# A nanobody against a bacterial 4-oxalocrotonate tautomerase domain-containing protein

How can a binder cover a small nonpolar patch surrounded by charges? On this bacterial 4-oxalocrotonate tautomerase domain-containing protein, a mostly helical site places leucine, alanine and isoleucine among acidic residues and arginines. Burying hydrocarbon is favorable, but taking water away from a charged group is costly unless a polar partner replaces it.

Target sequence: MPIVDIELVAGDPEEGRGQLQALVDELGDLFGSEPGGTWVKLRATDPAGYAENQVVAGEYRPTFVNVQRLRLPHRDERRREMAAVAEIVARTLNRRRENVHVLYAPPAEGRIGFGGELA

Starting nanobody sequence: QVQLQESGGGLVQAGGSLRLSCAASGRSVVLLISGWFRQAPGKEREFVAAINWVNGKTKYVDSVKGRFTISRDNSKNTVYLEMNSLKPEDTAVYYCGATSYANVDVFLPSKYDYWGQGTQVTVSS

Computed backbone of the complex, before any changes:
């Protein structure tokens, strides 16, 4: 069930799309999903629409990753999973790992529906 | 890079038990799959067991199912192989392998990027 939203700061709006299937397949194996059990949404944000406080716009290319799971793994597994998500995304999208930032959404159990059916 | 250090090998009587450890150290690389392989004299290195560090899923060669257990400790960056009901045919050098890729055929030695030096396990009749 993991839903992974990935936002690239990139001048090319199609950046990363060629690697999307390889990315979702490796994330699926990471999460231990059955086929179709991991979902990735990828989008690019124009650098002109991205800024950081007290930094002049430059060549910085962050990638923001939001991970939505039904339940979160225990702390030690979660720490390794988060590091692995950052590594896989960085490696697959040709980004520096230190510029890949991963956030876990609150657990979705009891708050998400699939095809109109509450999980 | 990553360094893998096996320990826990030795001489044991048939029916006995041993616990192998594989501690990972070195530069921070996220290991995702670890596996144990073994090599007897005159034979190819063969798959024994593998574990996914994140989800804990395991795979075993048929000849060790029910006797061997692979496990991991994320906090100690260590993988274990608990070997019970040992038989003379389990005699081999046991190698720990690891990779930072999650989507690999765990049975294939070529898919593992890092290897330990091996530890000898000898099972006497």
């Amino acid at each position: 069930m993991p839903i992974v939203d990935i936002e690239l700061v990139a001048g090319d709006p199609e950046e990363g799309r060629g690697q999307l299937q390889a990315l979702v397949d490796e994330l699926g194996d990471l999460f231990g999903s059955e086929p179709g059990g991991t979902w990735v949404k990828l989008r690019a944000t124009d650098p002109a629409g991205y800024a950081e406080n007290q930094v002049v716009a430059g060549e910085y290319r962050p990638t923001f990753v939001n991970v939505q799971r039904l339940r979160l793994p225990h702390r030690d597994e979660r720490r390794r999973e988060m590091a692995a998500v950052a590594e896989i995304v960085a490696r697959t999208l040709n980004r520096r790992r230190e510029n890949v930032h991963v956030l876990y959404a609150p657990p979705a159990e009891g708050r998400i529906g699939f095809g109109g059916e509450l999980a | 890079q990553v360094q893998l250090q096996e320990s826990g090998g030795g001489l044991v009587q048939a029916g006995g038990s041993l616990r192998l450890s594989c501690a990972a150290s070195g530069r921070s690389v996220v290991l995702l799959i670890s596996g144990w392989f073994r090599q007897a004299p005159g034979k190819e290195r063969e798959f024994v067991a593998a574990i996914n560090w994140v989800n804990g899923k395991t795979k075993y060669v048929d000849s060790v199912k029910g006797r061997f257990t692979i496990s991991r400790d994320n906090s100690k960056n260590t993988v274990y192989l608990e070997m019970n009901s040992l038989k003379p045919e389990d005699t081999a050098v046991y190698y720990c392998g690891a990779t930072s890729y999650a989507n690999v055929d765990v049975f294939l030695p070529s898919k593992y990027d890092y290897w330990g030096q091996g530890t000898q396990v000898t099972v006497s009749s």

All structures here are predicted, and each binding outcome comes from scoring a modelled interface, with nothing measured. Residues are numbered sequentially along each chain, without an antibody numbering scheme, and belong to the binder unless marked as the target's.

## CDR1 and CDR2 along the helices

Round 1. S28 in CDR1 hydrogen-bonds through its backbone to target R97, and W53 in CDR2 rests against target R80. What does S28Q/W53E do?

Result: The ranking is about the same, and the starting design stays. Q28 keeps the backbone bond, which needs no particular side chain. E53 makes a backbone bond to target R80 while L31 loses its own, so gains and losses may cancel.

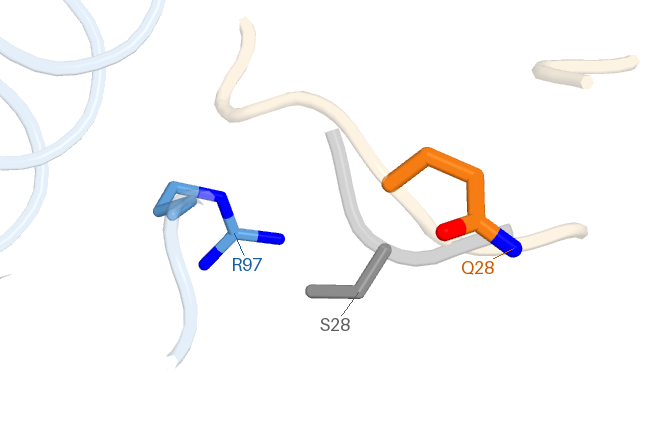
S28Q beside target R97, with the old binder laid onto the new pose (old side chain gray, new one orange, target residues blue). Only one of the repeated predictions is pictured each time, with dashes for its possible hydrogen bonds; the text follows the consensus of the predictions, so the two can differ.

Round 2. V30 touches target A83 and A84, while V54 sits against target L30, R80 and E81. How does V30F/V54N fare?

Result: It ranks far lower and cannot be placed reliably on the target. Phenylalanine may crowd the alanines, or asparagine may be too polar beside target L30.

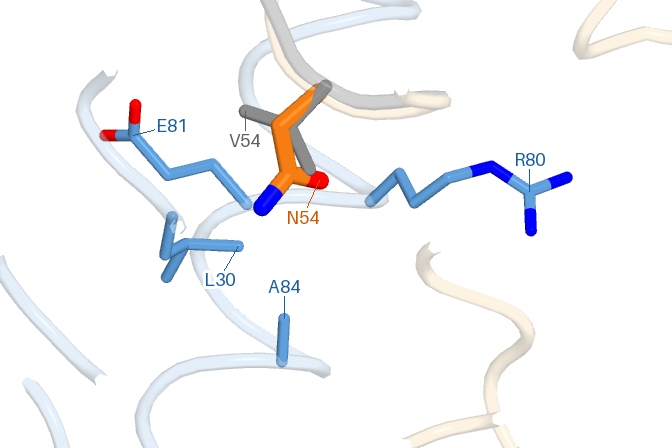
V54N with target L30, R80, E81 and A84, the variant laid onto the earlier pose.

Round 3. N52 grazes target D29 and L30, and W53 lies against target R80. What follows from N52G/W53L?

Result: Predicted affinity decreases sharply. The binding geometry is uncertain, but glycine could loosen CDR2, and leucine lacks the flat ring that suits an arginine neighbor.

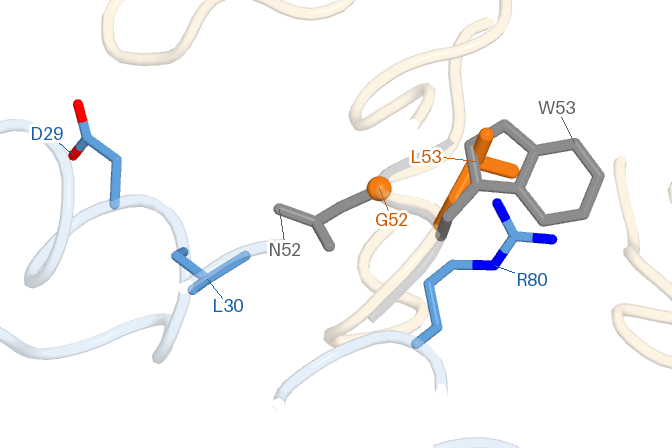
N52G/W53L with target D29, L30 and R80, the variant laid onto the earlier pose.

Round 4. K57 donates a hydrogen bond to the backbone of target G32. How does K57R compare?

Result: The variant is far inferior by the score, and no dependable pose emerges. The charge is unchanged, so the broader guanidinium group may fit poorly where lysine's compact tip sits.

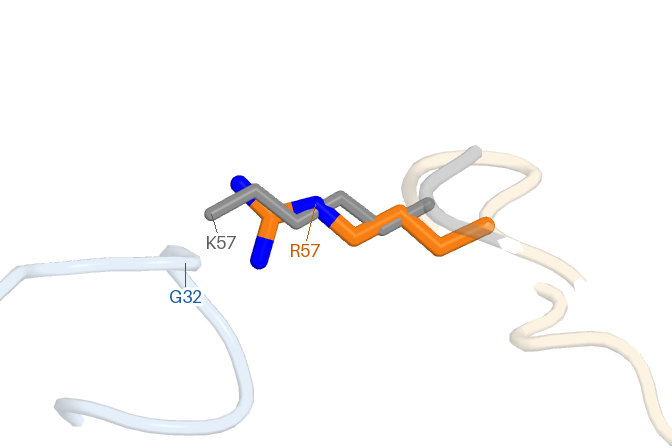
K57R beside target G32.

## CDR3 and its neighboring loops

Round 5. Y101 in CDR3 leans on target R91. What is the effect of Y101L?

Result: It comes out far ahead in the prediction and becomes the best design so far. The pose shifts, bringing L101 against target E87 and letting the S100 backbone bond to target R97, while L32 leaves target L30 and I88. The gain may reflect this overall reseating more than any one leucine contact.

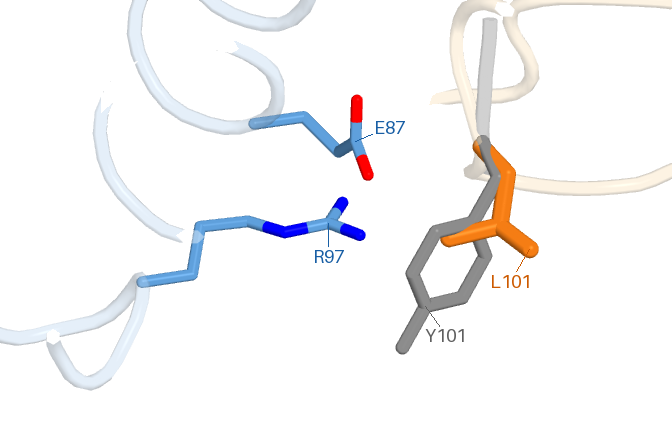
Y101L with target E87 and R97, the old binder laid onto the new pose.

Round 6. V54 contacts target L30, R80 and E81, and N55 now bonds to the backbone of target D29. Where does V54Q/N55Y rank?

Result: It ranks far lower, with no trustworthy pose. As in round 2, a polar amide replaces V54, although the bulk of Y55 could equally be responsible.

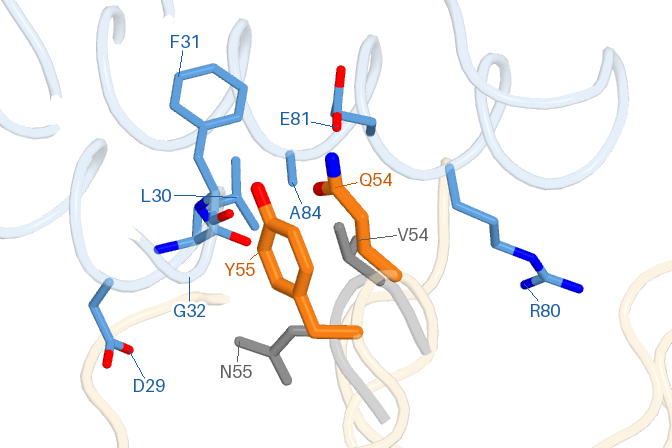
V54Q/N55Y with target D29 to G32, R80, E81 and A84, the variant laid onto the earlier pose.

Round 7. L101 touches target E87, while N103 only brushes target E26 and R91. What happens with L101R/N103R?

Result: Predicted affinity decreases, and the pair is dropped. In a shifted pose, R103 lies along target D25, E26 and D29, forming a salt bridge with the last. R101 meets target R91, where repulsion is possible, but neither mutation is tested alone.

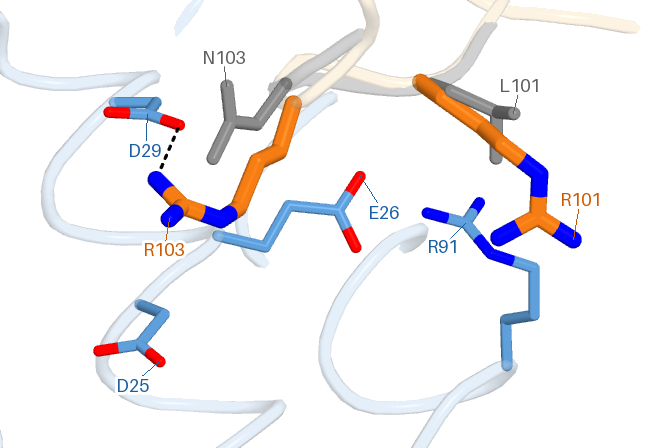
L101R/N103R with target D25, E26, D29 and R91, the old binder laid onto the new pose.

Round 8. L32 covers target A83 and A84, and W53 still meets target R80. How does L32M/W53Y do?

Result: It is expected to be a much weaker binder, and its placement is unresolved. Flexible methionine or the smaller aromatic ring might fit less well, but there are no reliable contacts to decide between them.

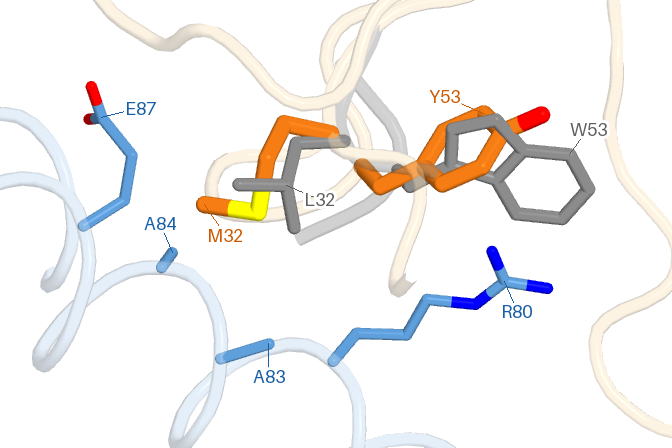
L32M/W53Y with target R80, A83, A84 and E87, the variant laid onto the earlier pose.

Round 9. With L32 on target A83 and A84, and N103 skimming target E26 and R91, what does L32I/N103R do?

Result: This pair is superior by the score and is carried forward. The pose shifts, I32 settles against target L30, A84 and I88, and R103 again forms its salt bridge with target D29. Branched isoleucine plausibly suits the nonpolar patch and arginine the acidic edge, though round 7 shows that R103 does not guarantee a gain.

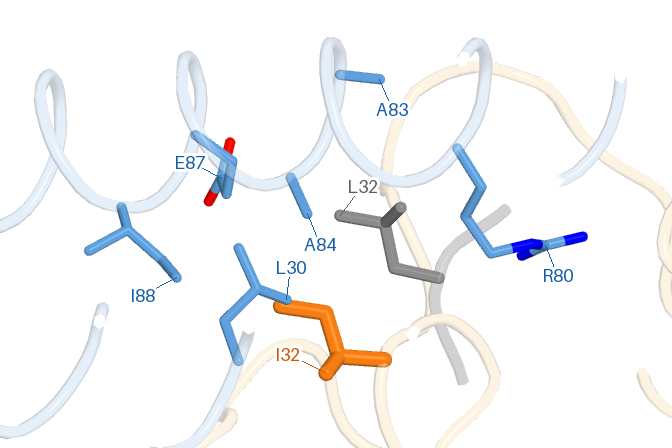
L32I among target L30, R80, A83, A84, E87 and I88.

Round 10. The S28 backbone bonds to target R97, and L101 now has only glancing contact with target E26 and R91. What comes of S28G/L101R?

Result: Predicted affinity increases, and both mutations are kept. G28 retains the backbone bond, V30 gains contact with target E87, and R101 lies against target R91 despite their like charges. This design differs from the round 7 variant only by G28 and I32, suggesting that CDR1 influences how a design with both arginines fares.

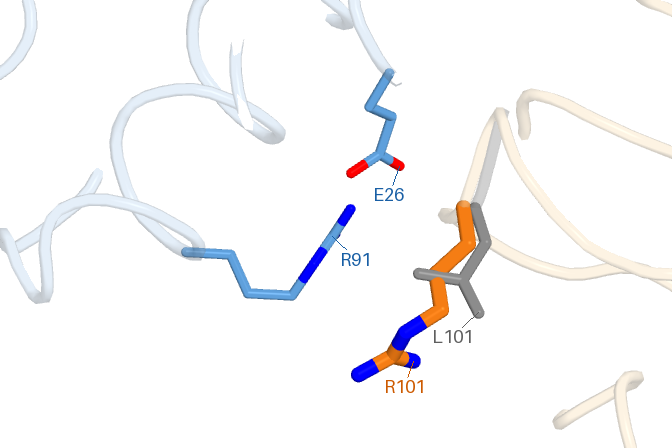
L101R with target E26 and R91.

## Around target L30 and E87

Round 11. W53 contacts target R80. A102 nestles against target E26, D29 and L30, with a backbone bond to that glutamate. How does W53V/A102L compare?

Result: It comes out far behind in the prediction, without a credible pose. Leucine may overfill the alanine's space, or valine may cover too little of target R80.

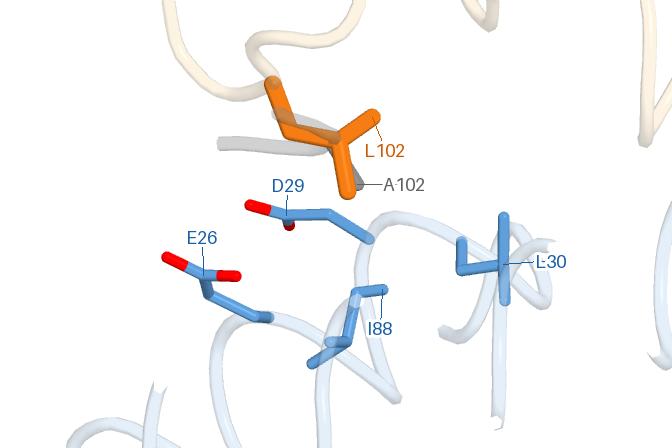
A102L with target E26, D29, L30 and I88.

Round 12. N55 bonds to the backbone of target D29 and L30 and touches target G32. What does N55W change?

Result: The variant is far inferior by the score. W55 keeps the bond to target L30 and reaches target R69, but I32 and V54 both lose contact with target L30. The large ring probably disturbs packing on the nonpolar patch.

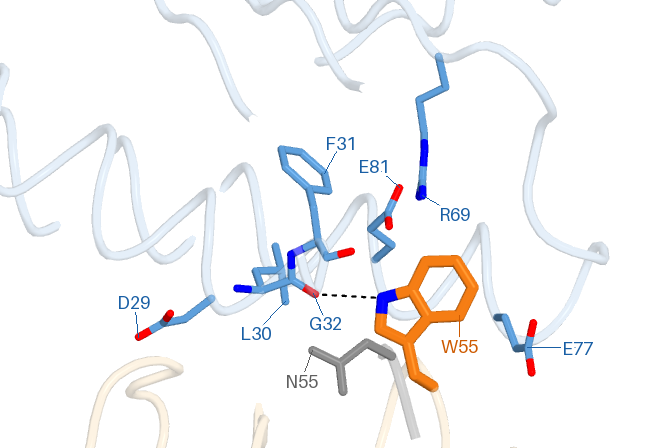
N55W with target D29 to G32, R69, E77 and E81.

Round 13. N55 holds those same backbone bonds, and R101 rests on target R91. Where does N55T/R101S land?

Result: It ranks lower. T55 only skims target L30, F31 and G32, S101 scarcely reaches target E26 and R91, and K57 no longer lies against target G32. Lost contact in either loop could account for the decline.

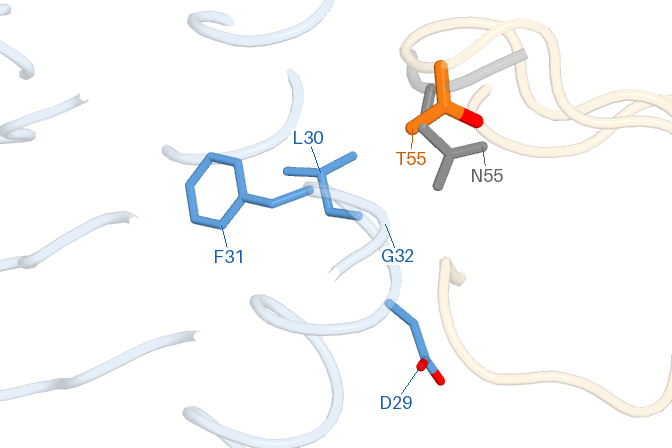
N55T with target D29, L30, F31 and G32.

Round 14. K57 touches target G32 and bonds to its backbone. S100 touches target E87 and bonds through its own backbone to target R91. What is the effect of K57V/S100R?

Result: Predicted affinity decreases greatly. V57 has no lasting contact with the target, while R100 gains a salt bridge to target E87 but sits near the like charge of target R91. Given round 4, losing the lysine is a plausible cause, though R100 may contribute.

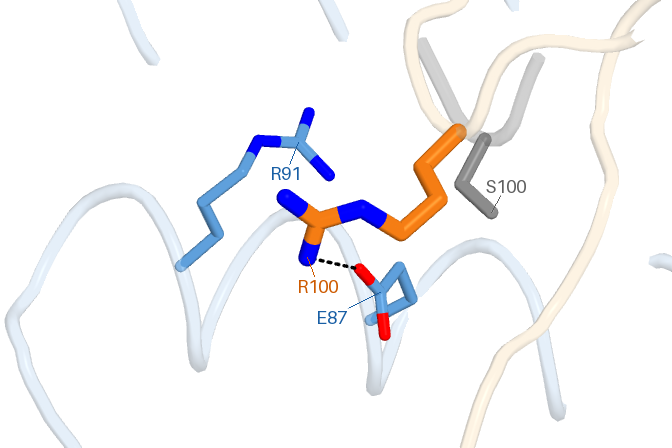
S100R with target E87 and R91.

Round 15. N55 bonds to the backbone of target D29 and L30, whereas V104 in CDR3 has no consistent target contact. How does N55S/V104I fare?

Result: It is expected to be a stronger binder and becomes the best design so far. S55 makes only light contact, N52 gains a bond to the backbone of target L30, and I104 finds no regular partner. Small serine may let CDR2 settle, or isoleucine may support CDR3, but the contacts do not clearly explain the gain.

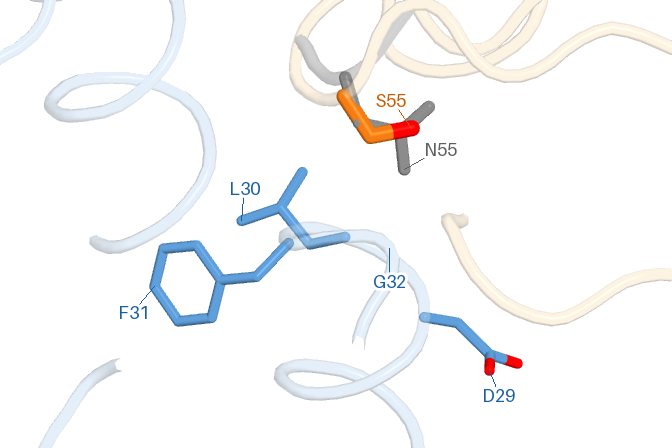
N55S with target D29, L30, F31 and G32.

Round 16. S100 contacts target E87 and R91, and A102 sits against target E26, D29 and L30. What follows from S100D/A102S?

Result: The pair ranks far lower. The pose shifts, with D100 forming a salt bridge to target R97 and S102 hydrogen-bonding to target E87. G28 loses its bond to target R97 and V30 leaves target A84 and E87, so the new polar contacts seem a poor trade for the earlier fit.

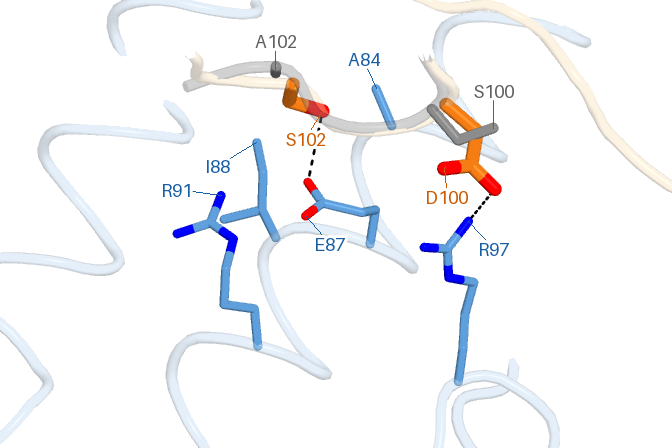
S100D/A102S with target A84, E87, I88, R91 and R97, the old binder laid onto the new pose.

Round 17. The L31 backbone bonds to target R80, and R101 lies beside target R91. What does L31Y/R101K do?

Result: Predicted affinity is essentially unchanged, and neither mutation is kept. Y31 preserves the backbone bond, while K101 only grazes target E26 and R91. Close contact between the arginines appears dispensable, unless Y31 compensates.

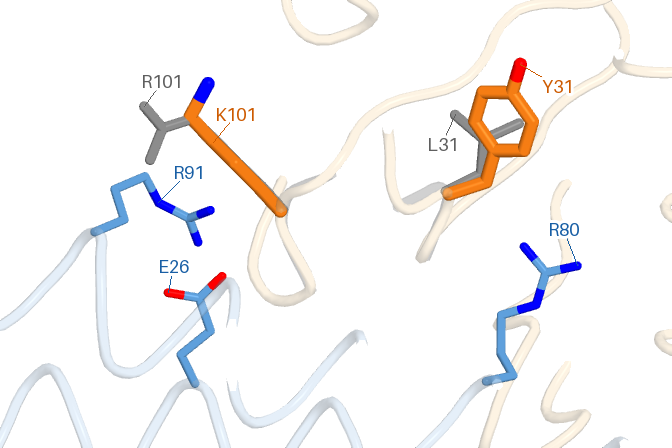
L31Y/R101K with target E26, R80 and R91.

## The whole interface

The best design overall comes from round 15 and carries S28G/L32I/N55S/Y101R/N103R/V104I. It ranks far higher than the start, and its interface is predicted with confidence.

Final sequence: QVQLQESGGGLVQAGGSLRLSCAASGRGVVLIISGWFRQAPGKEREFVAAINWVSGKTKYVDSVKGRFTISRDNSKNTVYLEMNSLKPEDTAVYYCGATSRARIDVFLPSKYDYWGQGTQVTVSS

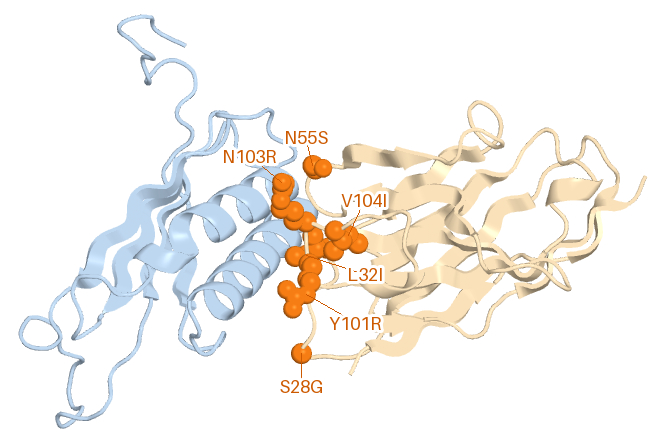
The final complex, with the target pale blue, the binder pale orange and side chains that differ from the start as orange spheres.

The predictions favor compact nonpolar side chains at the center: V30, I32, V54 and A102 together cover target L30, A83, A84 and I88. Around them, W53 lies against target R80, which also hydrogen-bonds to framework N74 and N77. N52 bonds to the backbone of target D29 and L30.

At the acidic edge, the favored design places R103 against target D29, while K57 bonds to the backbone of target G32 and pairs with target E34. Positions 28 and 31 bind through their backbones and appear tolerant of substitution. Position 101 accepts leucine, arginine or lysine depending on context, and position 55 does best with a small polar residue such as serine or asparagine.

Single mutations argue most clearly against arginine at 57, tryptophan at 55 and, in the starting design, tyrosine at 101. With less certainty, because the mutations come in pairs, the predictions also disfavor bulk at 30 or 102, polar amides at 54, aliphatic replacements for W53 and charge at 100. A new salt bridge is no assurance of higher predicted affinity, especially when existing backbone bonds and packing are lost with it.